# Mutating a minibinder against a CRP-like cAMP-binding protein

The starting design was an 89-residue minibinder that laid its fourth and fifth helices against a largely helical surface of a CRP-like cAMP-binding protein from Paenibacillus.

Target sequence: MLLQMDRLFLSNRLLPEMKFHAARARAIFTLRRLYQIFGIEEQGEMRINLRLTHQQFADIIGTLRETATLVLKDLQEQKIIEIQHQQLTVLDLSYLLE

Starting binder: GAEEFAKKVKETMKKNGSKKLTAKDLIDVLRKNKEFADVLDFDELEKAPTYREVAGNFLIQYTAANPKEGPAGIDKLFEYLEAIDKVSQ

This is the structural model for those sequences.
């Protein structure tokens, strides 16, 4: 009984965490390529010169809109990117180029 | 692939008399490419004033129309976008 309940709890937590981490990895890779193609530098700020909604970003990385929103929030909280008016500023370019 | 696409972009620029890649050049190439032409809204693409804006709209439209492609299909699309960027330089 307890072992089956532990496996159920692990399954319920592990699957959503795996989906988030997969989407996060795709997002980082995609942001690097977007910067390479659409990147501009203005007054020391590295911006992606392409305005994207969360749904459009989700389409580009191949995930659900809700997942893309969580990933973008995480990347902003970690100071990797900043988003204002649908435009992304790259705060940590070395992280993306990794 | 992307190298052949880049050649078509350069050929189209020559036909149009362009010294630098224009929005029209890129739109003309996309119209003739069966892989892309069937899923693009060219009325919307033609609103873009620069080739970069055409490329951005192309990326957005293509990924919205082909959600089943997955990461590998998106990688190939970016190879085409990167080829466009190289020609523009």
């Amino acid at each position: 009984m307890l072992l089956q309940m532990d496996r159920l709890f692990l399954s319920n937590r592990l699957l959503p965490e795996m989906k988030f981490h997969a989407a996060r990895a795709r997002a980082i890779f995609t942001l690097r390529r977007l910067y390479q193609i659409f990147g501009i530098e203005e007054q020391g700020e590295m911006r992606i010169n392409l305005r994207l909604t969360h749904q459009q970003f989700a389409d580009i990385i191949g995930t659900l809109r809700e997942t893309a929103t969580l990933v973008l929030k995480d990347l902003q909280e970690q100071k990797i990117i900043e988003i204002q008016h649908q435009q992304l500023t790259v705060l940590d370019l070395s992280y993306l180029l990794e | 692939g992307a190298e052949e696409f880049a050649k078509k972009v350069k050929e189209t620029m020559k036909k149009n008399g362009s010294k630098k890649l224009t929005a029209k050049d890129l739109i003309d190439v996309l119209r003739k490419n069966k892989e892309f032409a069937d899923v693009l809204d060219f009325d919307e693409l033609e609103k873009a004033p620069t080739y970069r804006e055409v490329a951005g709209n192309f990326l957005i439209q293509y990924t919205a129309a082909n959600p089943k492609e997955g990461p590998a299909g998106i990688d190939k699309l970016f190879e085409y976008l990167e080829a466009i960027d190289k020609v523009s330089q």

On binder helix 4, A55 rested against target F38, while L59, I60 and T63 covered target L52, Q56, D59 and I60 between them. On helix 5, F78 sat among target T30, R33, L34, I37 and I60, and D75 and E82 formed salt bridges with target R33.

All structures and binding effects described here were computed, and none was measured. Each variant was made from the incumbent, the best design so far, and compared with it. Mutations always refer to the binder.

## I60V + P71Y + L81F

Binder I60 lay against target L52 and Q56, the loop residue P71 against target R26, and L81 just grazed target I37. The variant ranked far worse.

V60 kept only target Q56. Y71 hydrogen-bonded to target R26 and F81 reached target I37 and F38, but binder F78 lost target I60. The added bulk may have disturbed the existing fit.

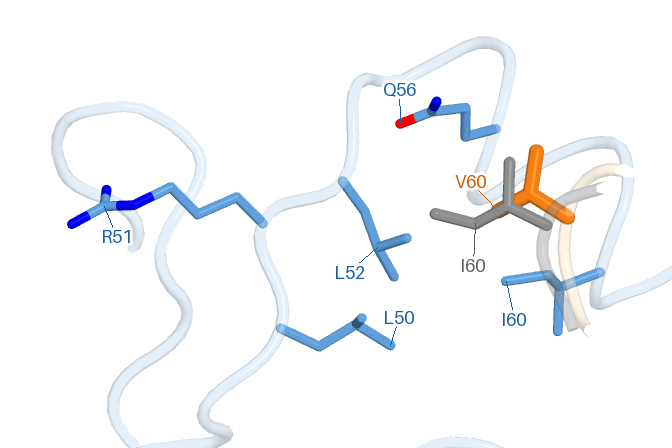
I60V near target L50, R51, L52, Q56 and I60, with the old side chain gray, the new one orange and target residues blue. Here and below, any dashes link polar atoms that lie close in one sampled model; the discussion ignores those that don't recur across predictions.

## D75E + F78V

D75 paired with target R33, beside the broad contact made by F78. Predicted affinity was much lower.

E75 preserved the salt bridge, but V78 reached only target R33 and I37. The pose shifted, costing binder A55 and P71 their contacts and E82 its salt bridge. A short, branched valine probably filled the site poorly, though the longer acid may have contributed.

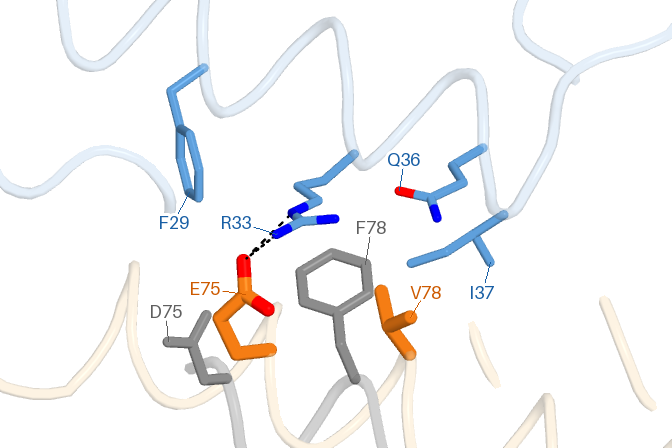
F78V and D75E near target F29, R33, Q36 and I37, with the old binder laid onto the new pose.

## T63A + A64S + I74L

T63 contacted target D59 and I60, A64 brushed target D59, and I74 lay on target I60 and I61. This was a far poorer predicted binder.

A63 retained its neighbors and S64 hydrogen-bonded to target D59, but L74 scarcely reached target I60. Moving the side chain's branch point may have loosened hydrophobic packing there.

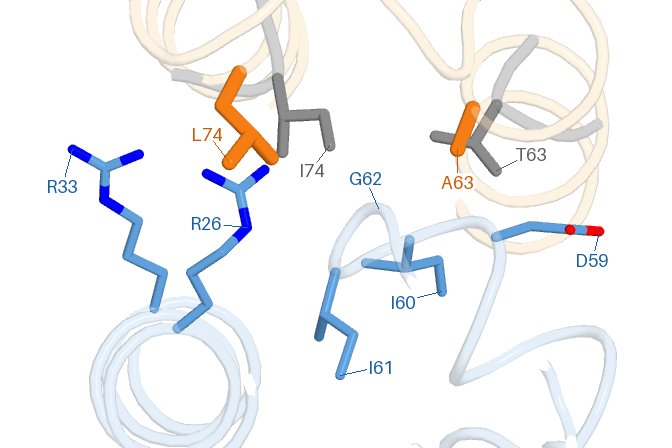
I74L and T63A with target R26, R33, D59, I60, I61 and G62.

## I60V + P71E

Binder I60 spanned target L52 and Q56, and P71 leaned on target R26. The ranking was essentially unchanged, and the incumbent stayed.

V60 again gave up target L52, while E71 made a backbone hydrogen bond with target R26. Valine thus seemed tolerable, pointing to P71Y or L81F as the earlier difficulty, unless E71 had masked a loss.

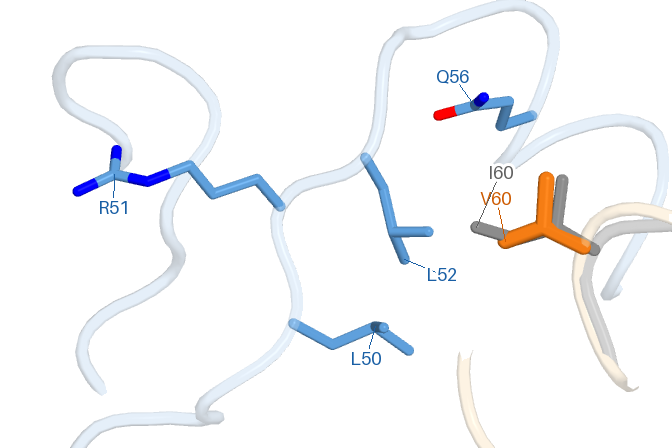
I60V beside target L50, R51, L52 and Q56.

## I60Q + P71Q + E82L

Along with binder I60 and P71, which met target L52, Q56 and R26, this changed E82, which paired with target R33 and touched I37. The variant was inferior by the score.

Q60 kept its packing and hydrogen-bonded to the backbone of target R51. However, Q71 made only glancing contact, binder T63 lost target D59, and L82 could lie against target R33 and I37 but offered no charge. The missing salt bridge was one plausible cost.

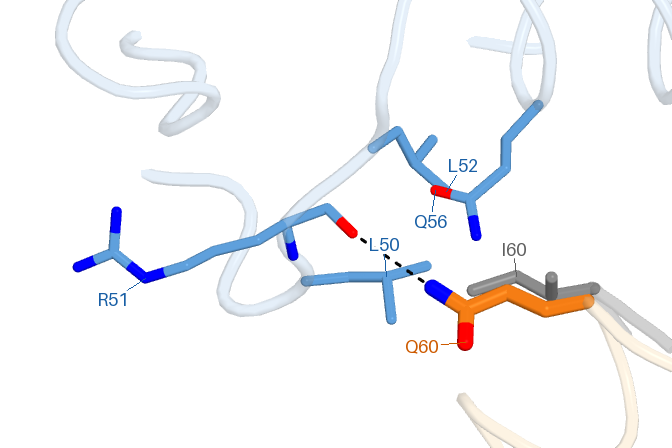
I60Q beside target L50, R51, L52 and Q56.

## A64V + F78Y + D85N

F78 occupied the middle of the interface, whereas A64 only skimmed target D59 and D85 skimmed target Q36 and I37. The variant ranked far lower.

No reliable pose emerged. A tyrosine hydroxyl would be costly to bury among largely nonpolar groups, but that was only a suspicion.

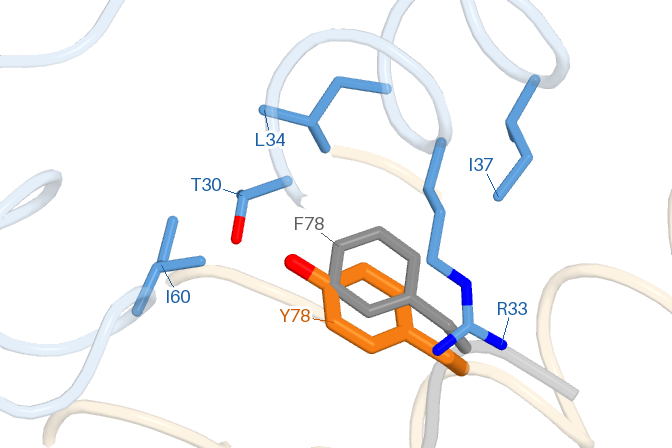
F78Y with target T30, R33, L34, I37 and I60.

## F78Y + L81F

Both sites lay on helix 5, where F78 met target I37 and its neighbors and L81 hardly reached I37. Predicted affinity fell sharply.

Again the binder could not be placed with confidence. Two enlarged side chains one turn apart may have crowded the target helix.

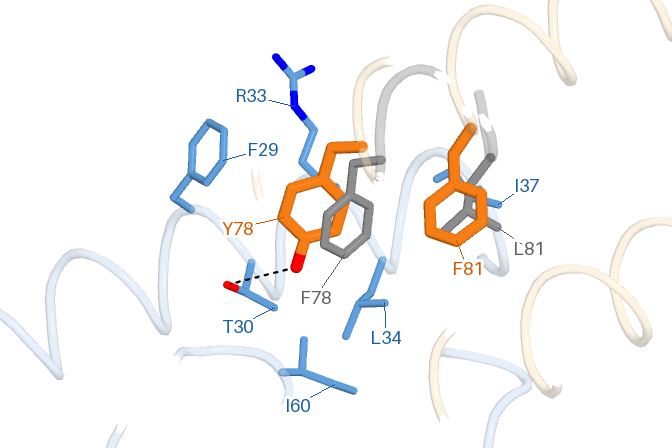
F78Y and L81F with target F29, T30, R33, L34, I37 and I60.

## T63Y + A64N + L81I

T63 sat against target D59 and I60, while A64 and L81 were at the fringe, near target D59 and I37 respectively. The result was greatly inferior by the score.

The pose was too uncertain to read contacts from. A tyrosine ring may have been too large for the space threonine had occupied.

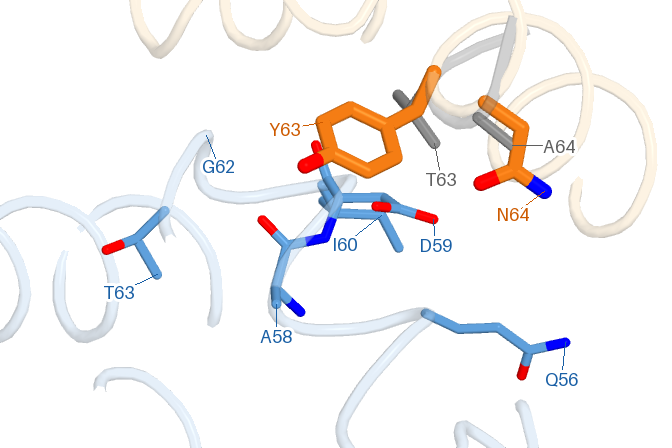
T63Y and A64N near target Q56, A58, D59, I60, G62 and T63, with the variant laid onto the earlier design's pose.

## L59M + I60S + F78Y

Binder L59 and F78 both touched target I60, and binder I60 covered target L52 and Q56. This combination ranked much worse.

There was no dependable pose. Serine removed nonpolar surface and tyrosine added a polar tip, so both helices may have lost their hold.

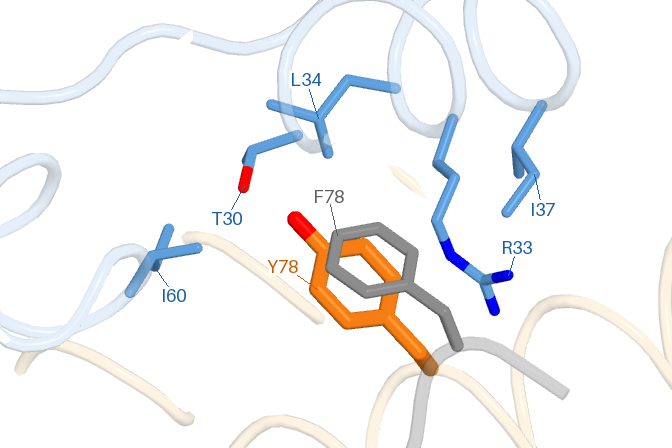
F78Y among target T30, R33, L34, I37 and I60.

## I60L + D75E + F78W

Binder I60 contacted target L52 and Q56, D75 bridged to target R33, and F78 reached from target T30 across to I60. Predicted affinity was far lower.

E75 held the bridge, but L60 lost target L52 and W78 lost target I60. Binder L59 gained target F38, while P71 left target R26 and E82 left target I37. The larger indole may have altered the seating, although D75E had also accompanied an earlier steep drop.

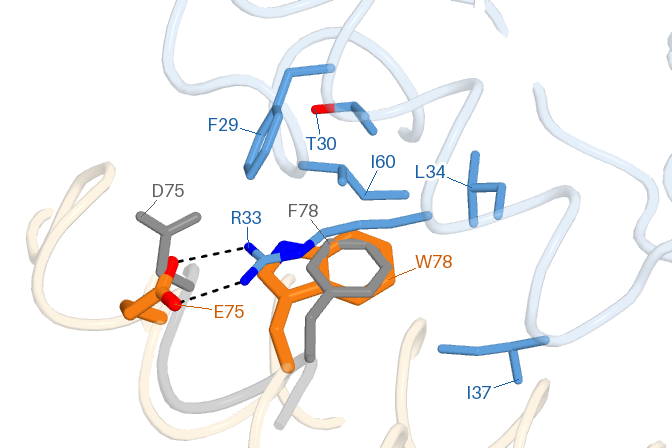
F78W and D75E with target F29, T30, R33, L34, I37 and I60.

## A55G + F78Y

A55 set its methyl group against target F38, and F78 lay in the hydrophobic patch beside target L34. The pair made a much poorer predicted binder.

G55 hardly reached target F38, Y78 kept only target R33, and binder D75 lost its salt bridge. Tyrosine apparently failed to settle into the patch, and glycine may also have weakened helix 4.

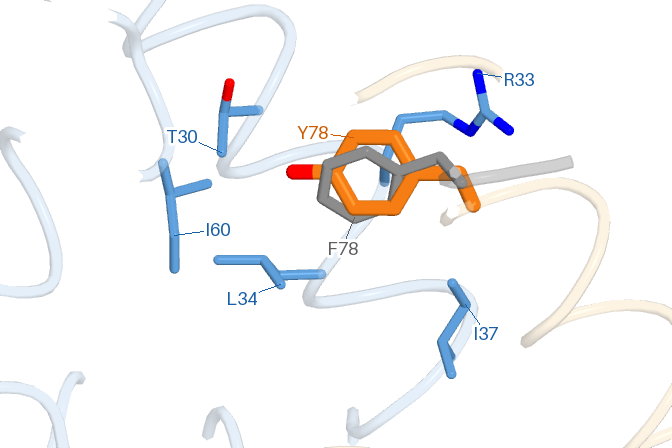
F78Y near target T30, R33, L34, I37 and I60.

## A55W + E79I

A55 touched target F38, and E79 lay at the edge of target R33. The variant ranked far below the incumbent.

W55 found no stable target contact, I79 remained marginal, and binder E82 lost target I37. Tryptophan probably could not fit where alanine had, and an acid near target R33 was also gone.

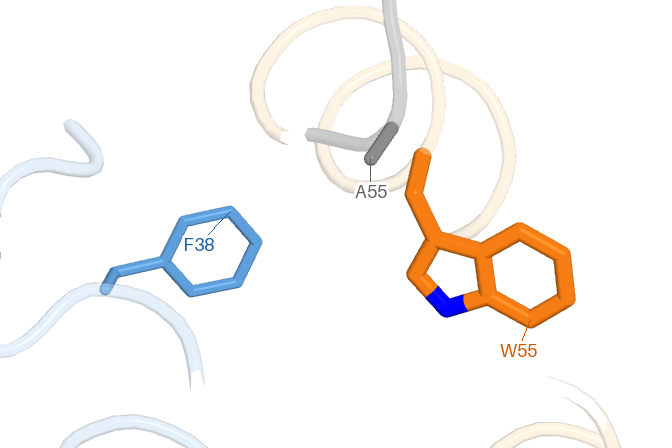
A55W beside target F38.

## A55S + L81Y + E82N

A55 met target F38, L81 brushed target I37, and E82 touched I37 while pairing with target R33. Predicted affinity dropped steeply.

No trustworthy pose was found. Lost charge, extra bulk and a hydroxyl beside target F38 were all possible causes.

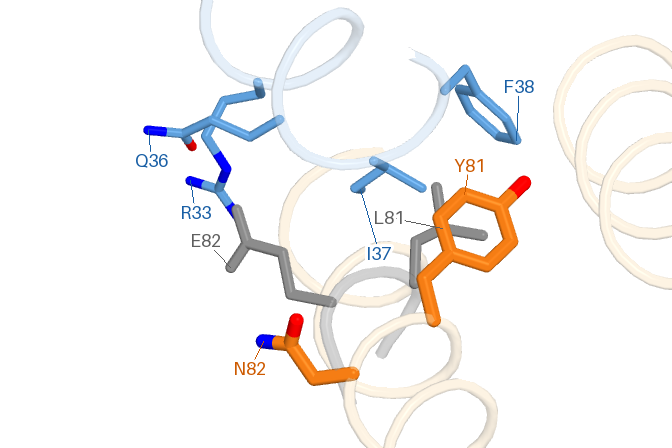
L81Y and E82N with target R33, Q36, I37 and F38.

## R52L + T63S

Binder R52, on helix 4, only grazed target I37 and F38, while T63 contacted target D59 and I60. The variant ranked better and became the incumbent, carrying both mutations forward.

Binder L52 now packed against target F38, and S63 kept threonine's partners. Leucine probably suited the aromatic surface better than a flexible, charged arginine, though neither mutation was tested alone.

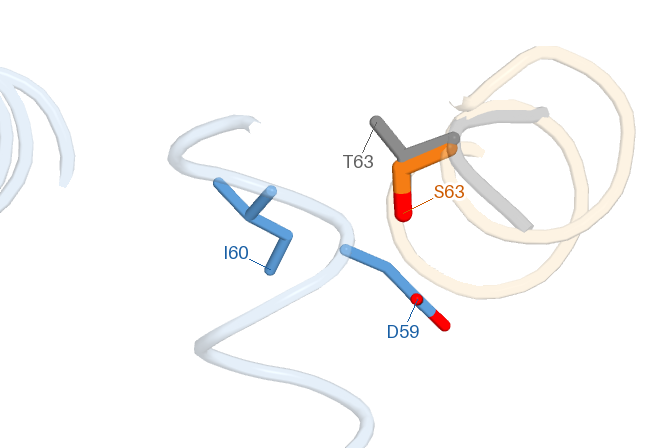
T63S beside target D59 and I60.

## G70N + E79D + D85K

G70, in a loop, had no lasting target contact. E79 was marginally in touch with target R33, and D85 with target Q36 and I37. Predicted affinity was higher, and all three mutations joined the incumbent.

D79 formed a salt bridge with target R33, K85 hydrogen-bonded to the backbone of target I37, and binder L59 gained target F38. N70 still made no steady contact. The shorter acid seemingly suited the distance to the arginine, and lysine offered a donor that aspartate lacked, but the credit could not be divided.

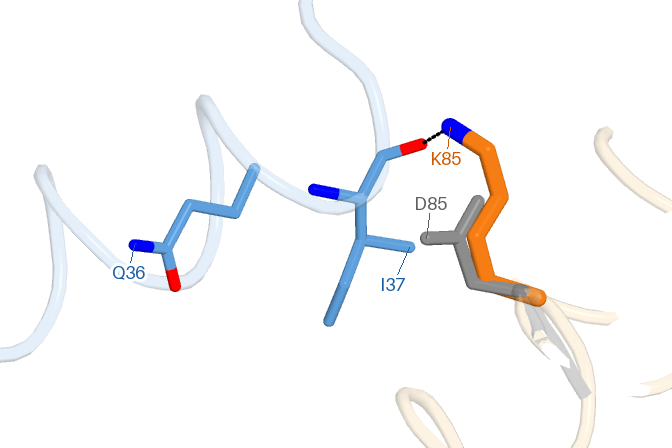
D85K beside target Q36 and I37.

## A64K + F78L

A64 skimmed target D59, and F78 still contacted target T30, R33, L34, I37 and I60. The variant ranked about level with the incumbent and was not kept.

K64 remained peripheral, L78 retained only target R33, and binder L59 lost target F38. Binder K68 gained target G62 and T63, which may have compensated, but the contacts did not really explain why so much lost packing cost so little.

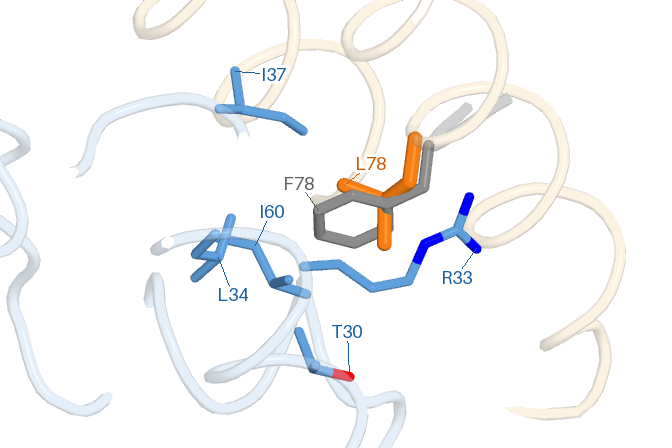
F78L with target T30, R33, L34, I37 and I60.

## I74L + D75F

I74 rested on target I60, and D75 paired with target R33. This was a poorer predicted binder, so the incumbent stood.

L74 again nearly lost target I60, and F75 traded the salt bridge for packing on target F29. Binder K68 gained target G62, while L59 lost target F38. The new contacts apparently did not repay the lost charge pair and looser packing.

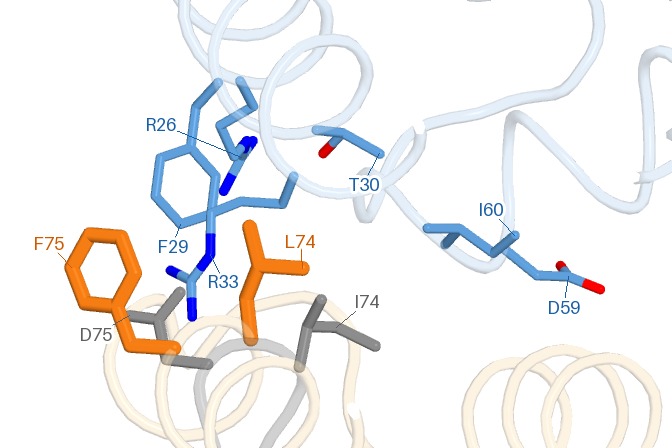
I74L and D75F with target R26, F29, T30, R33, D59 and I60.

## The final design

The best design carried R52L + T63S + G70N + E79D + D85K. It ranked far better than the start, with a confidently predicted interface.

Final binder: GAEEFAKKVKETMKKNGSKKLTAKDLIDVLRKNKEFADVLDFDELEKAPTYLEVAGNFLIQYSAANPKENPAGIDKLFDYLEAIKKVSQ

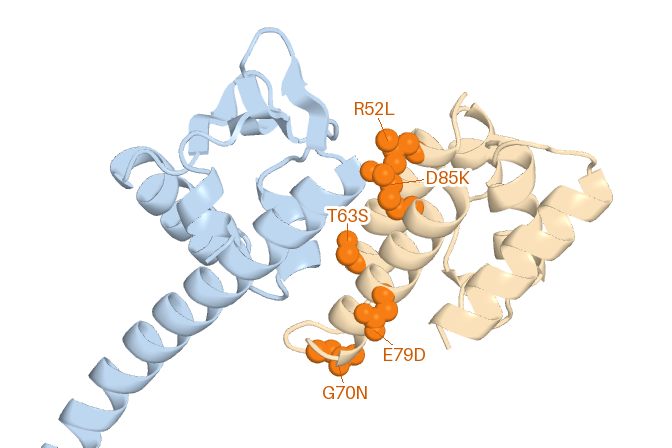
The final complex, with the target pale blue, the binder pale orange and side chains that differ from the start as orange spheres.

## What the target wants

The predictions favor a hydrophobic binder face over target L34, I37, F38 and I60. Phenylalanine at binder position 78 spanned that surface best. Leucine was tolerated in one improved background, but variants with valine, tryptophan or tyrosine all ranked far worse, always alongside other mutations.

Target F38 is best met by binder L52, a small A55 and L59. Target I60 favors isoleucine over leucine at binder position 74, with a small residue such as serine at 63. Binder position 60 suits a branched aliphatic side chain facing target L52 and Q56.

Around target R33, the predictions favor acids: binder D75, D79 and E82. Near target I37, they favor binder L81 for packing and K85 as a donor to the backbone.

They argue against removing those acids, lengthening D75, or putting aromatic rings at binder positions 55, 63 and 81. Because mutations came in groups, these preferences remain inferences, and new contacts were a poor guide to the outcome when established ones were lost.